The starting design was a 116-residue nanobody, modelled against a 6-O-methylguanine DNA-protein cysteine methyltransferase from Gammaproteobacteria. Numbering runs sequentially along each chain, with no antibody scheme.

Target: MTNLTDDKDDRIRQVIAMIPEGRVSTYGNVARMAGLPGYARYVGHLLKHQDACSTLPWHRVISSTGKISLPVDSVSHSLQQQKLEAEGIVFRNGKIDLALYGWLTHNR

Starting nanobody: EVQLVESGGGLVQAGGSLGLSCSASGLDFSSHIMGWYRQAPGKQREFVARILYEILKAYADTVKGRFTISRDNAKNTVYLQMNSLKPEDTAVYYCSSLTSTMREYWGQGTLVTVSS

This is the structural model for those sequences.
């Protein structure tokens, strides 16, 4: 199937596009909701190489520990944190409380 | 060409219910994120609800528990059931479609007025 990789990519992008403003999800949860359980690293790889994702809310995807996965001293880490804070998300000790801000993990 | 046509808007008393629908044409409906946004006079357009496939749904906090989005892929139609309506729900409601390549399409809107 020549389109299998594109189909996975499209499903992942669509799940990420579903995450509401002021909420976050994790790489593993995005993969699971896209029907790809165990594909957390693939989600990270897709977001790292996304040229068209300038409109995709990539900033709403974080690690399962509630942390931004990018290096703490990087410009990209600071940018992601700023985007999340502008949406009303509060960091405590470098972490986001997934019980408060998680989408479809802690809110029904 | 893509066309989204909303219907079902009108005047309703506070505490009442109203169902909106949006007919879609010119697109691969089952593969798109379908959604609803609203714009009150003098305010920015705001997200209300969106649905991917038939089961993955997201809602604005202000409508959660009161509004339900659903879709019928056989009819190329997305619905918004609005219950326990409040005057602050008064707005023009827009149907939206988001393609797998992140292109957005919008309907013309339908006016919902909730009187106290």
């Amino acid at each position: 199937m020549t389109n299998l990789t594109d189909d996975k990519d499209d499903r992942i992008r669509q799940v990420i596009a579903m995450i509401p403003e002021g909420r976050v999800s994790t790489y593993g949860n995005v993969a699971r909701m896209a029907g790809l359980p165990g594909y957390a690293r693939y989600v990270g790889h897709l977001l790292k190489h996304q040229d068209a994702c300038s409109t995709l809310p990539w900033h709403r995807v974080i690690s399962s520990t509630g942390k931004i996965s990018l290096p703490v001293d990087s410009v990209s880490h600071s940018l992601q944190q700023q985007k999340l804070e502008a949406e009303g998300i509060v960091f405590r000790n470098g972490k986001i409380d997934l019980a408060l801000y998680g989408w479809l993990t802690h809110n029904r | 060409e893509v066309q989204l046509v909303e219907s079902g808007g009108g005047l309703v008393q506070a505490g009442g219910s109203l169902g909106l629908s949006c007919s879609a044409s010119g697109l691969d409906f089952s593969s798109h994120i379908m959604g609803w946004y609203r714009q009150a006079p003098g305010k920015q357009r705001e997200f209300v609800a969106r649905i991917l496939y038939e089961i993955l749904k997201a809602y604005a906090d202000t409508v959660k528990g009161r509004f339900t989005i659903s879709r019928d892929n056989a009819k190329n139609t997305v619905y918004l059931q609005m219950n326990s309506l409040k005057p602050e729900d008064t707005a023009v409601y827009y149907c939206s479609s988001l393609t797998s390549t992140m292109r957005e399409y919008w309907g013309q809107g339908t006016l919902v007025t909730v009187s106290s």

The nanobody sat on a target helix and the neighbouring loops. Its I33, R50, L52 and L56 surrounded target M18, with R50 also hydrogen-bonding to that residue's backbone. Binder S31 made a backbone hydrogen bond to target Q14, A58 rested against target P20 and W103, and M102 lay on target R13, A17 and L56. In the framework, D61 formed a salt bridge with target R23, while K64 put a like charge nearby.

Nothing was measured in a lab: all structures and outcomes here were computed. Each mutant was built on and compared with the baseline, meaning the best design up to that point.

H32F/R50T/L52V against the baseline was predicted to bind far more weakly. No reliable pose emerged. Binder H32 had made no steady contact, but R50 had held target M18 and L52 had covered target Q14, V15 and M18. Shortening both plausibly stripped that patch, though the substitutions could not be separated.

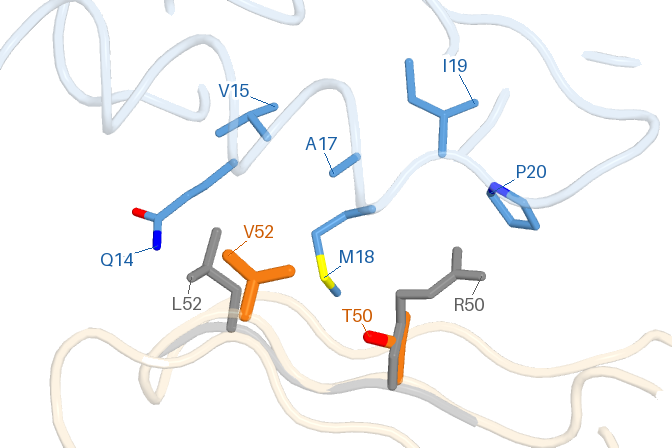
R50T and L52V overlaid on the earlier pose near target Q14, V15 and M18, with old side chains gray, new ones orange and target residues blue. Dashes in these pictures mark polar contacts in a single prediction; only those that persist from model to model count as bonds in the text.

For H32S/I55V, the computed verdict was stabilizing for binding, and it became the baseline. Binder S32 grazed target Q14, where histidine had made no steady contact, and position 55 stayed off the target. So small a contact change hardly explained the gain.

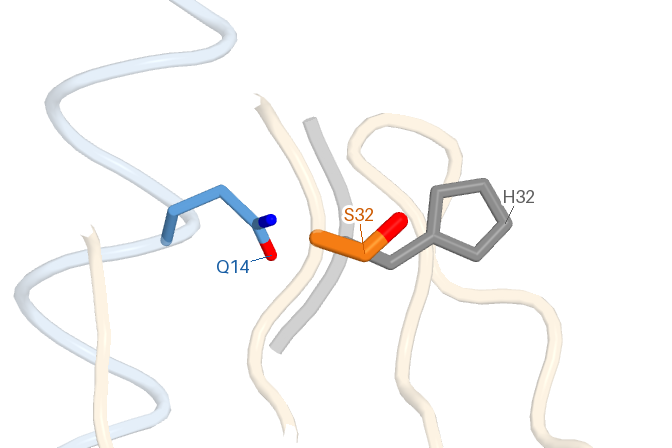
H32S beside target Q14.

A58P sharply lowered predicted affinity. The binder's alanine had fitted against target P20 and W103, and the mutant had no dependable pose. Proline removes a backbone NH and restricts the chain, which may have distorted this end of CDR2.

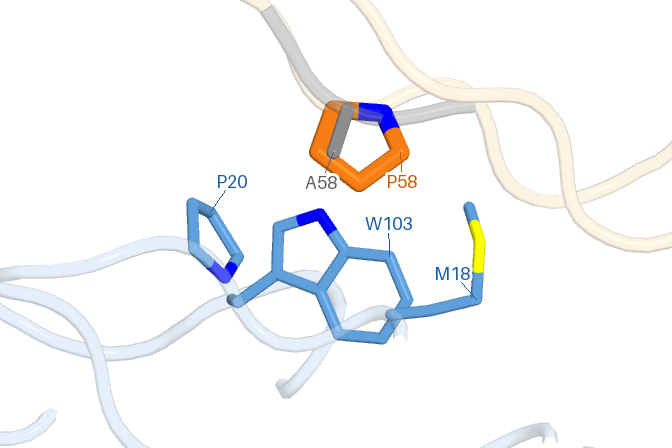
A58P overlaid on the earlier pose, with target M18, P20 and W103.

As far as modelled binding went, V55T was beneficial, and it was carried forward. Neither residue touched the target steadily, so contacts offered no explanation. Threonine is similar to valine in shape but more polar, and may simply have suited an exposed position.

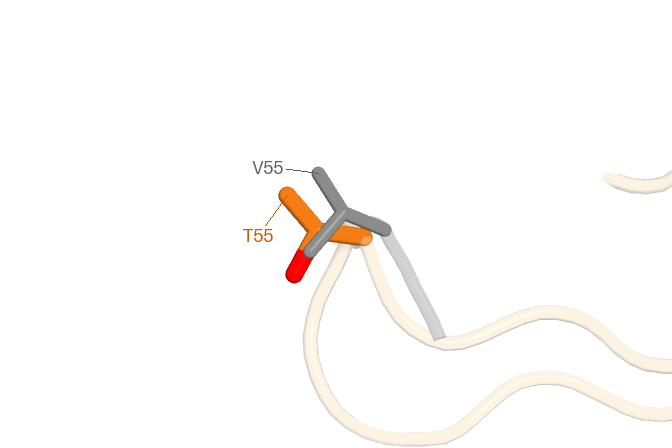
V55T, with no target residue close enough to draw.

Binding-wise, R50M/T99H was predicted to be badly impaired. It could not be placed with confidence. In this baseline, binder R50 hydrogen-bonded to the backbone of target A17, M18 and I19, despite the like charge of target R60 nearby, and T99 made a backbone hydrogen bond to target Q14. Methionine keeps much of arginine's length but cannot donate those bonds, a possible cause alongside the change at 99.

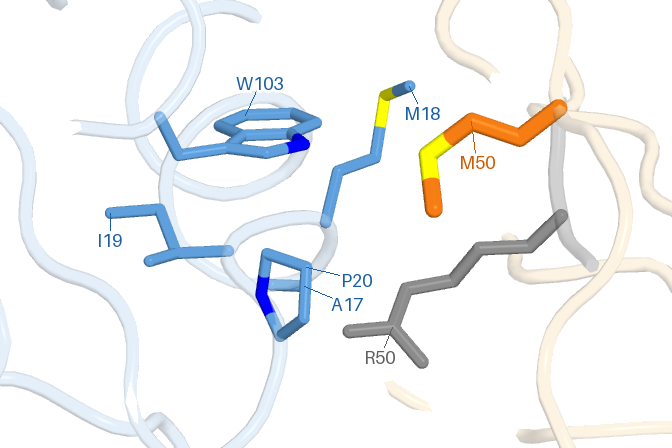
R50M with target A17, M18, I19, P20 and W103.

R50I/I51W was expected to bind more weakly than the baseline. Binder I50 still packed against target M18 but made none of arginine's hydrogen bonds, and W51 lost isoleucine's light touch on M18. The pose shifted: binder F47 reached target L104, Y53 bonded to the backbone of target R11, and L52 traded target Q14 and V15 for M33, while A58 left target W103. The new contacts apparently did not make up for the old.

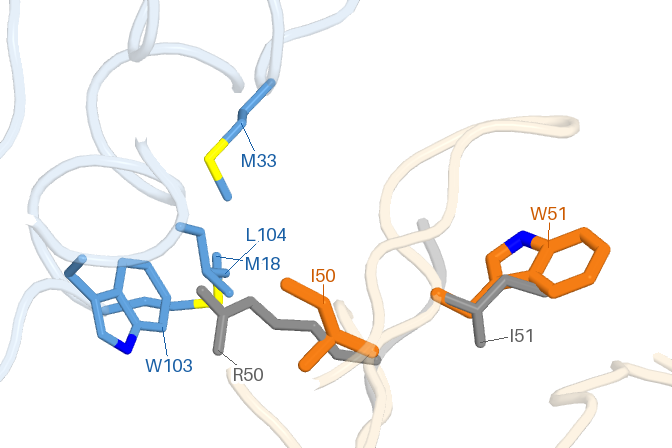
R50I and I51W with target M18, M33, W103 and L104, the old binder overlaid on the new pose.

R50E/L52F/T99K against the baseline gave the baseline a large predicted advantage. The mutant had no trustworthy pose. Glutamate would face the target's backbone carbonyls with a negative charge and nothing to donate, while the other substitutions put larger side chains near target Q14. Any of the three could have contributed.

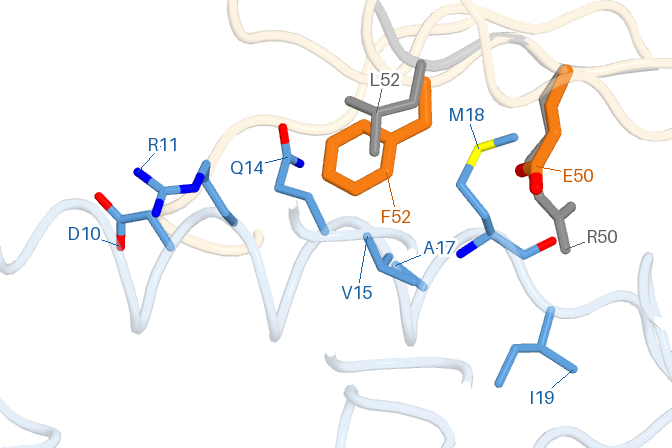
R50E and L52F overlaid on the earlier pose, near target Q14, V15, A17, M18 and I19.

I33N/T99H was computed to be destabilizing for binding. Binder I33 had packed against target Q14, A17 and M18, which asparagine only brushed. H99 lost the backbone hydrogen bond to Q14, and binder R50 lost its bond to target I19. A polar amide probably covered the methionine less well, though the histidine may have shared the blame.

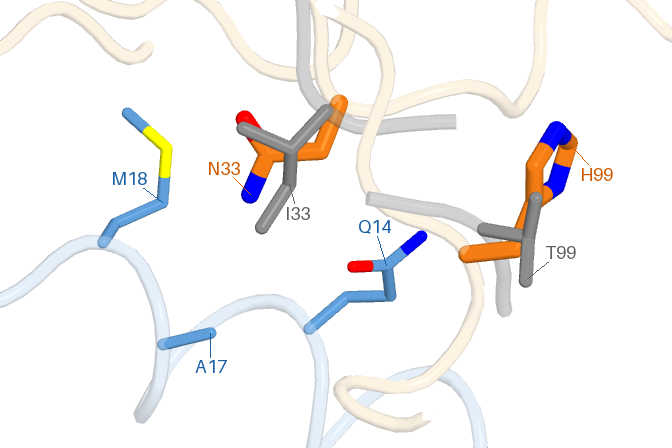
I33N and T99H with target Q14, A17 and M18.

R50Y/T99R greatly reduced predicted affinity. No convincing pose was found. Tyrosine's rigid ring and single hydroxyl would be a poor stand-in for an arginine that reached three target backbone groups, and the long side chain at 99 may also have disturbed the bond to target Q14.

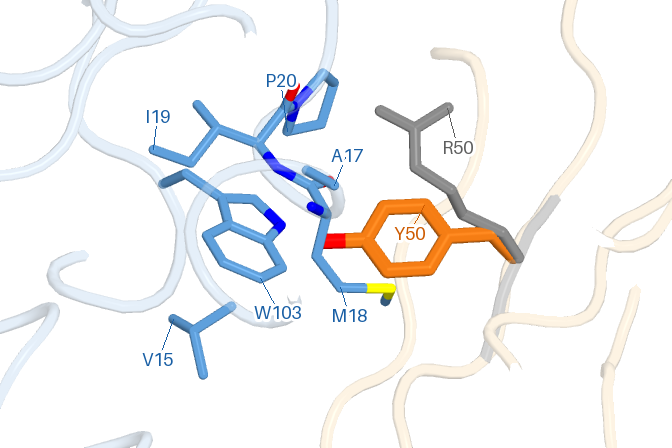
R50Y overlaid on the earlier pose, near target A17, M18, I19 and P20.

For predicted binding, D28N was neutral, and it was not kept. Neither binder side chain made steady contact with the target. Binder K64 no longer sat close to target R23, with no evident benefit.

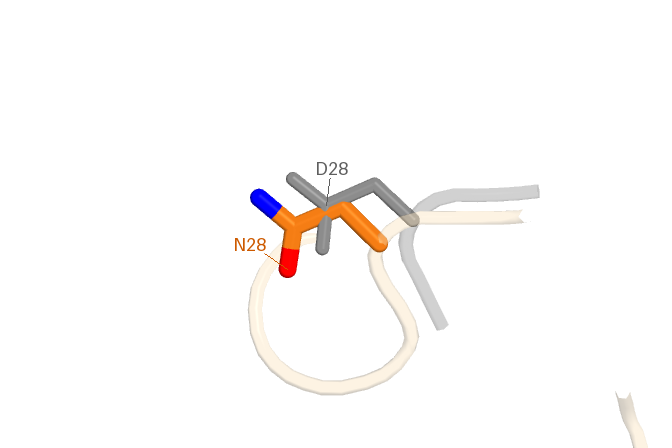
D28N, with no target residue within drawing range.

The modelled binding of L56T/M102T was severely impaired. Binder L56 had been resting on target M33, and binder M102 on the target's own L56. The mutant's placement was uncertain, plausibly because short, polar threonines could not fill one or both of those hydrophobic contacts.

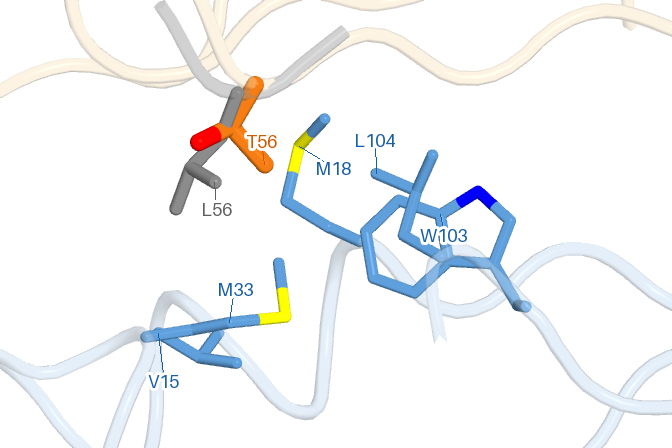
Binder L56T with target V15, M18, M33, W103 and L104.

One would have expected S32T/R50S/L52H to bind far more weakly than the baseline. It produced no reliable pose. Binder S32 had only skimmed target Q14, so the likelier causes were a serine too short to reach the target backbone and a polar ring replacing leucine against target V15 and M18.

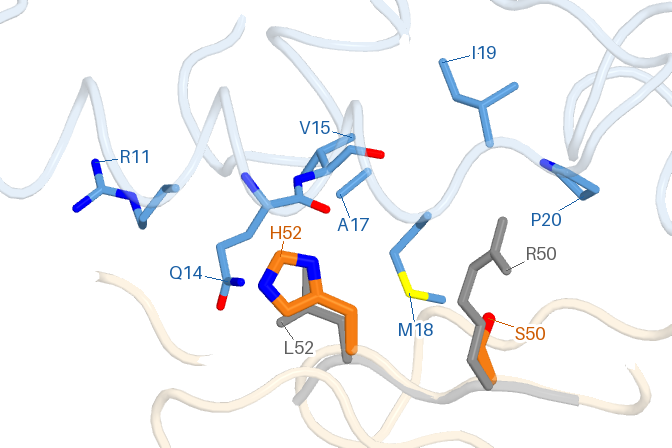
R50S and L52H overlaid on the earlier pose, near target Q14, V15, M18 and I19.

T101S against the baseline was a predicted tie, so threonine stayed. This CDR3 position had no steady target contact with either residue, which fitted the loss of a methyl group making little difference.

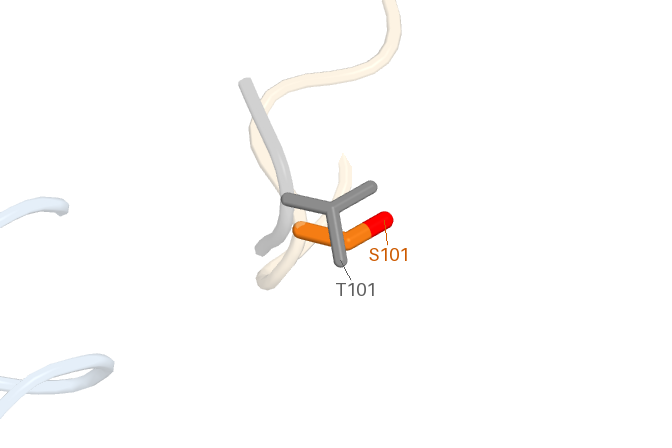
T101S, with no target residue near enough to show.

The computed verdict on D28N/S100R/E104R was stabilizing, and it became the baseline. Binder S100 had merely packed against target D10, whereas R100 kept that packing and formed salt bridges with target D7 and D10. Binder M102 also picked up target R13 and Q14. The two acids lie about a helical turn apart, within reach of one arginine, so S100R looked the likeliest contributor. It was not isolated, however: positions 28 and 104 made no steady contact, but only D28N had been shown neutral alone.

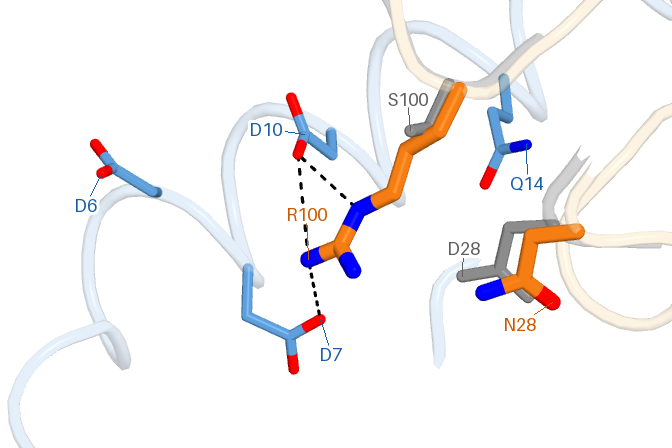
S100R and D28N with target D6, D7, D10 and Q14.

Y53R/A58P lowered predicted affinity drastically. The pose could not be trusted. Binder Y53 had lightly touched target R11 and Q14, so arginine there might have met a like charge. But A58P alone had already caused a loss of this kind, so little could be concluded about Y53R.

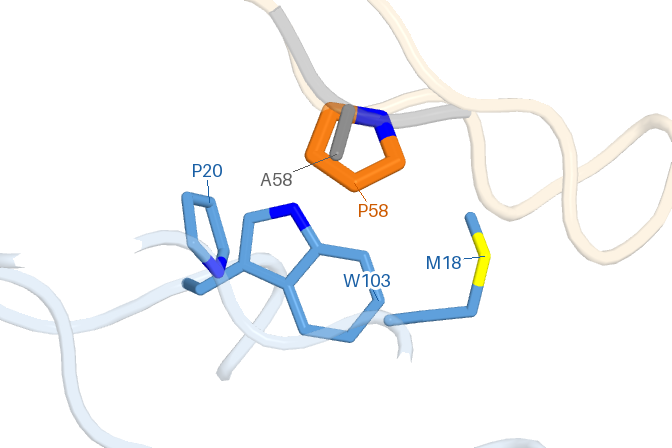
A58P overlaid on the earlier pose, beside target M18, P20 and W103.

Where modelled binding was concerned, A58S was detrimental. Binder S58 kept the packing on target P20 and W103 and added a hydrogen bond to the backbone of target M18. Meanwhile binder R50 lost its bond to target I19 and its proximity to target R60. The hydroxyl may have nudged the arginine aside, so an extra hydrogen bond was no net gain.

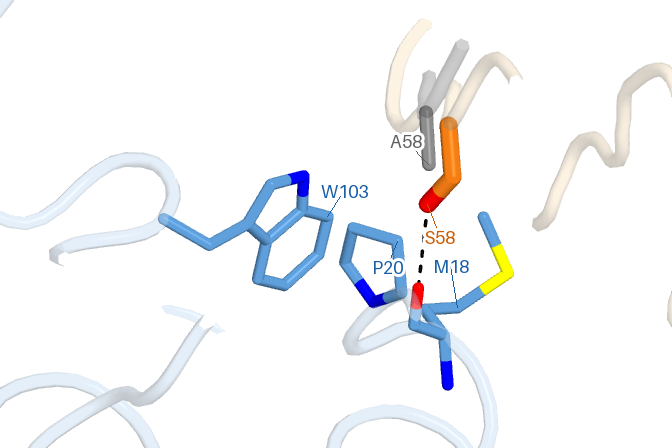
A58S with target M18, P20 and W103.

The L52W mutant was predicted to be heavily impaired in binding. It had no dependable pose. Binder L52 had fitted among target Q14, V15 and M18, and this lone substitution suggested that the space could not take an indole. With the earlier mutants, it pointed to a need for leucine's shape as well as its hydrophobicity.

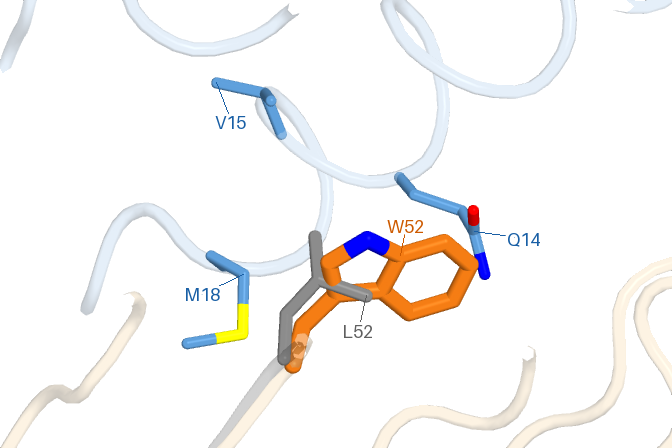
L52W overlaid on the earlier pose, with target Q14, V15 and M18.

I33L/L52Y was expected to bind much more weakly than the baseline. Both binder residues still reached target M18, but L33 traded target Q14 for A17 and Y52 lost target V15. Binder R50 lost its bonds to target A17 and I19. Binder L98 gained a backbone hydrogen bond to Q14 and M102 regained target L56, but these apparently could not offset the poorer fit around M18.

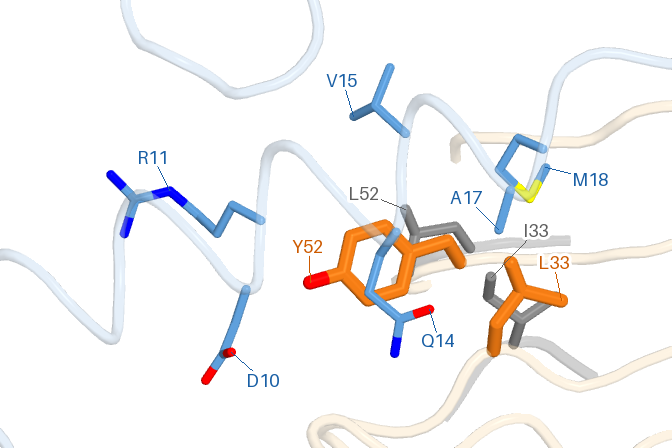
L52Y and I33L near target Q14, V15, A17 and M18.

I33Y against the baseline came out far behind in predicted binding. No credible pose remained. Binder I33 had packed on target Q14 and M18, and tyrosine was probably too bulky there. Together with the asparagine and leucine mutants, this suggested a spot suited to a compact, branched hydrophobe.

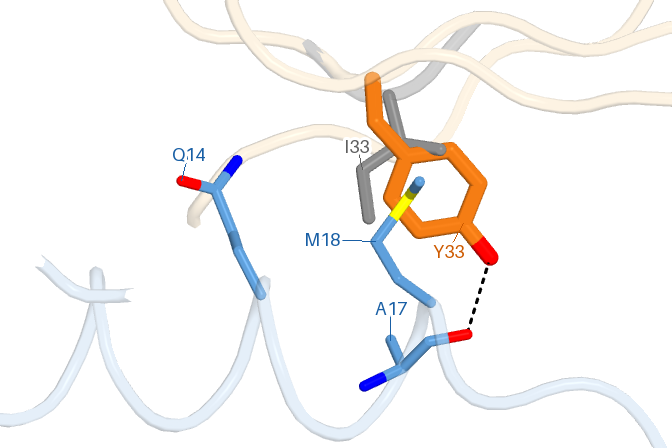
I33Y overlaid on the earlier pose, with target Q14, A17 and M18.

The best design overall was the baseline reached with D28N/S100R/E104R, which also carried H32S and I55T (by way of valine). It was predicted to bind far better than the start, with a confidently modelled interface.

Final nanobody: EVQLVESGGGLVQAGGSLGLSCSASGLNFSSSIMGWYRQAPGKQREFVARILYETLKAYADTVKGRFTISRDNAKNTVYLQMNSLKPEDTAVYYCSSLTRTMRRYWGQGTLVTVSS

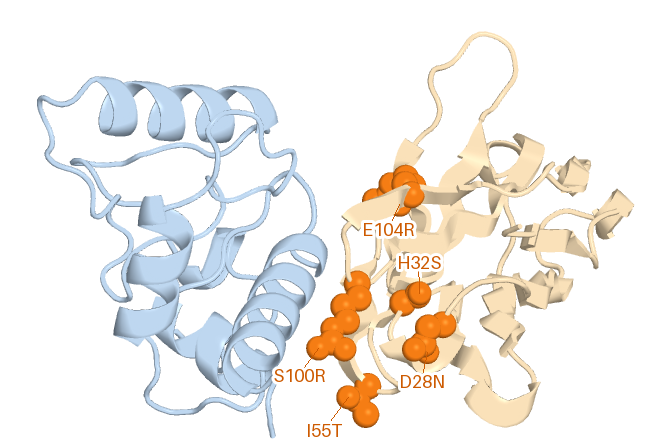
The final complex, with the target pale blue, the binder pale orange and side chains that differ from the start as orange spheres.

For this target, the predictions favored a close hydrophobic fit around its M18, supplied by isoleucine at binder position 33 and leucine at 52, with leucine at 56 reaching target M33. They favored arginine at 50, donating hydrogen bonds to the backbone of target A17, M18 and I19. Every mutant that replaced it fared worse, although each carried other substitutions too. Alanine was preferred at 58, against target P20 and W103.

Around that core, the best design had binder R100 facing target D7 and D10, M102 covering target R13, Q14 and A17, D61 pairing with target R23, and the S31 backbone bonding to target Q14. Small polar residues at 32 and 55 accompanied gains that contacts did not explain. The predictions argued against aromatic bulk at 33 or 52, proline or serine at 58 and, less certainly, large side chains at 99 or threonines at 56 and 102. Above all, they disfavored changes that gained a contact while loosening the hold on M18 and its neighbouring backbone.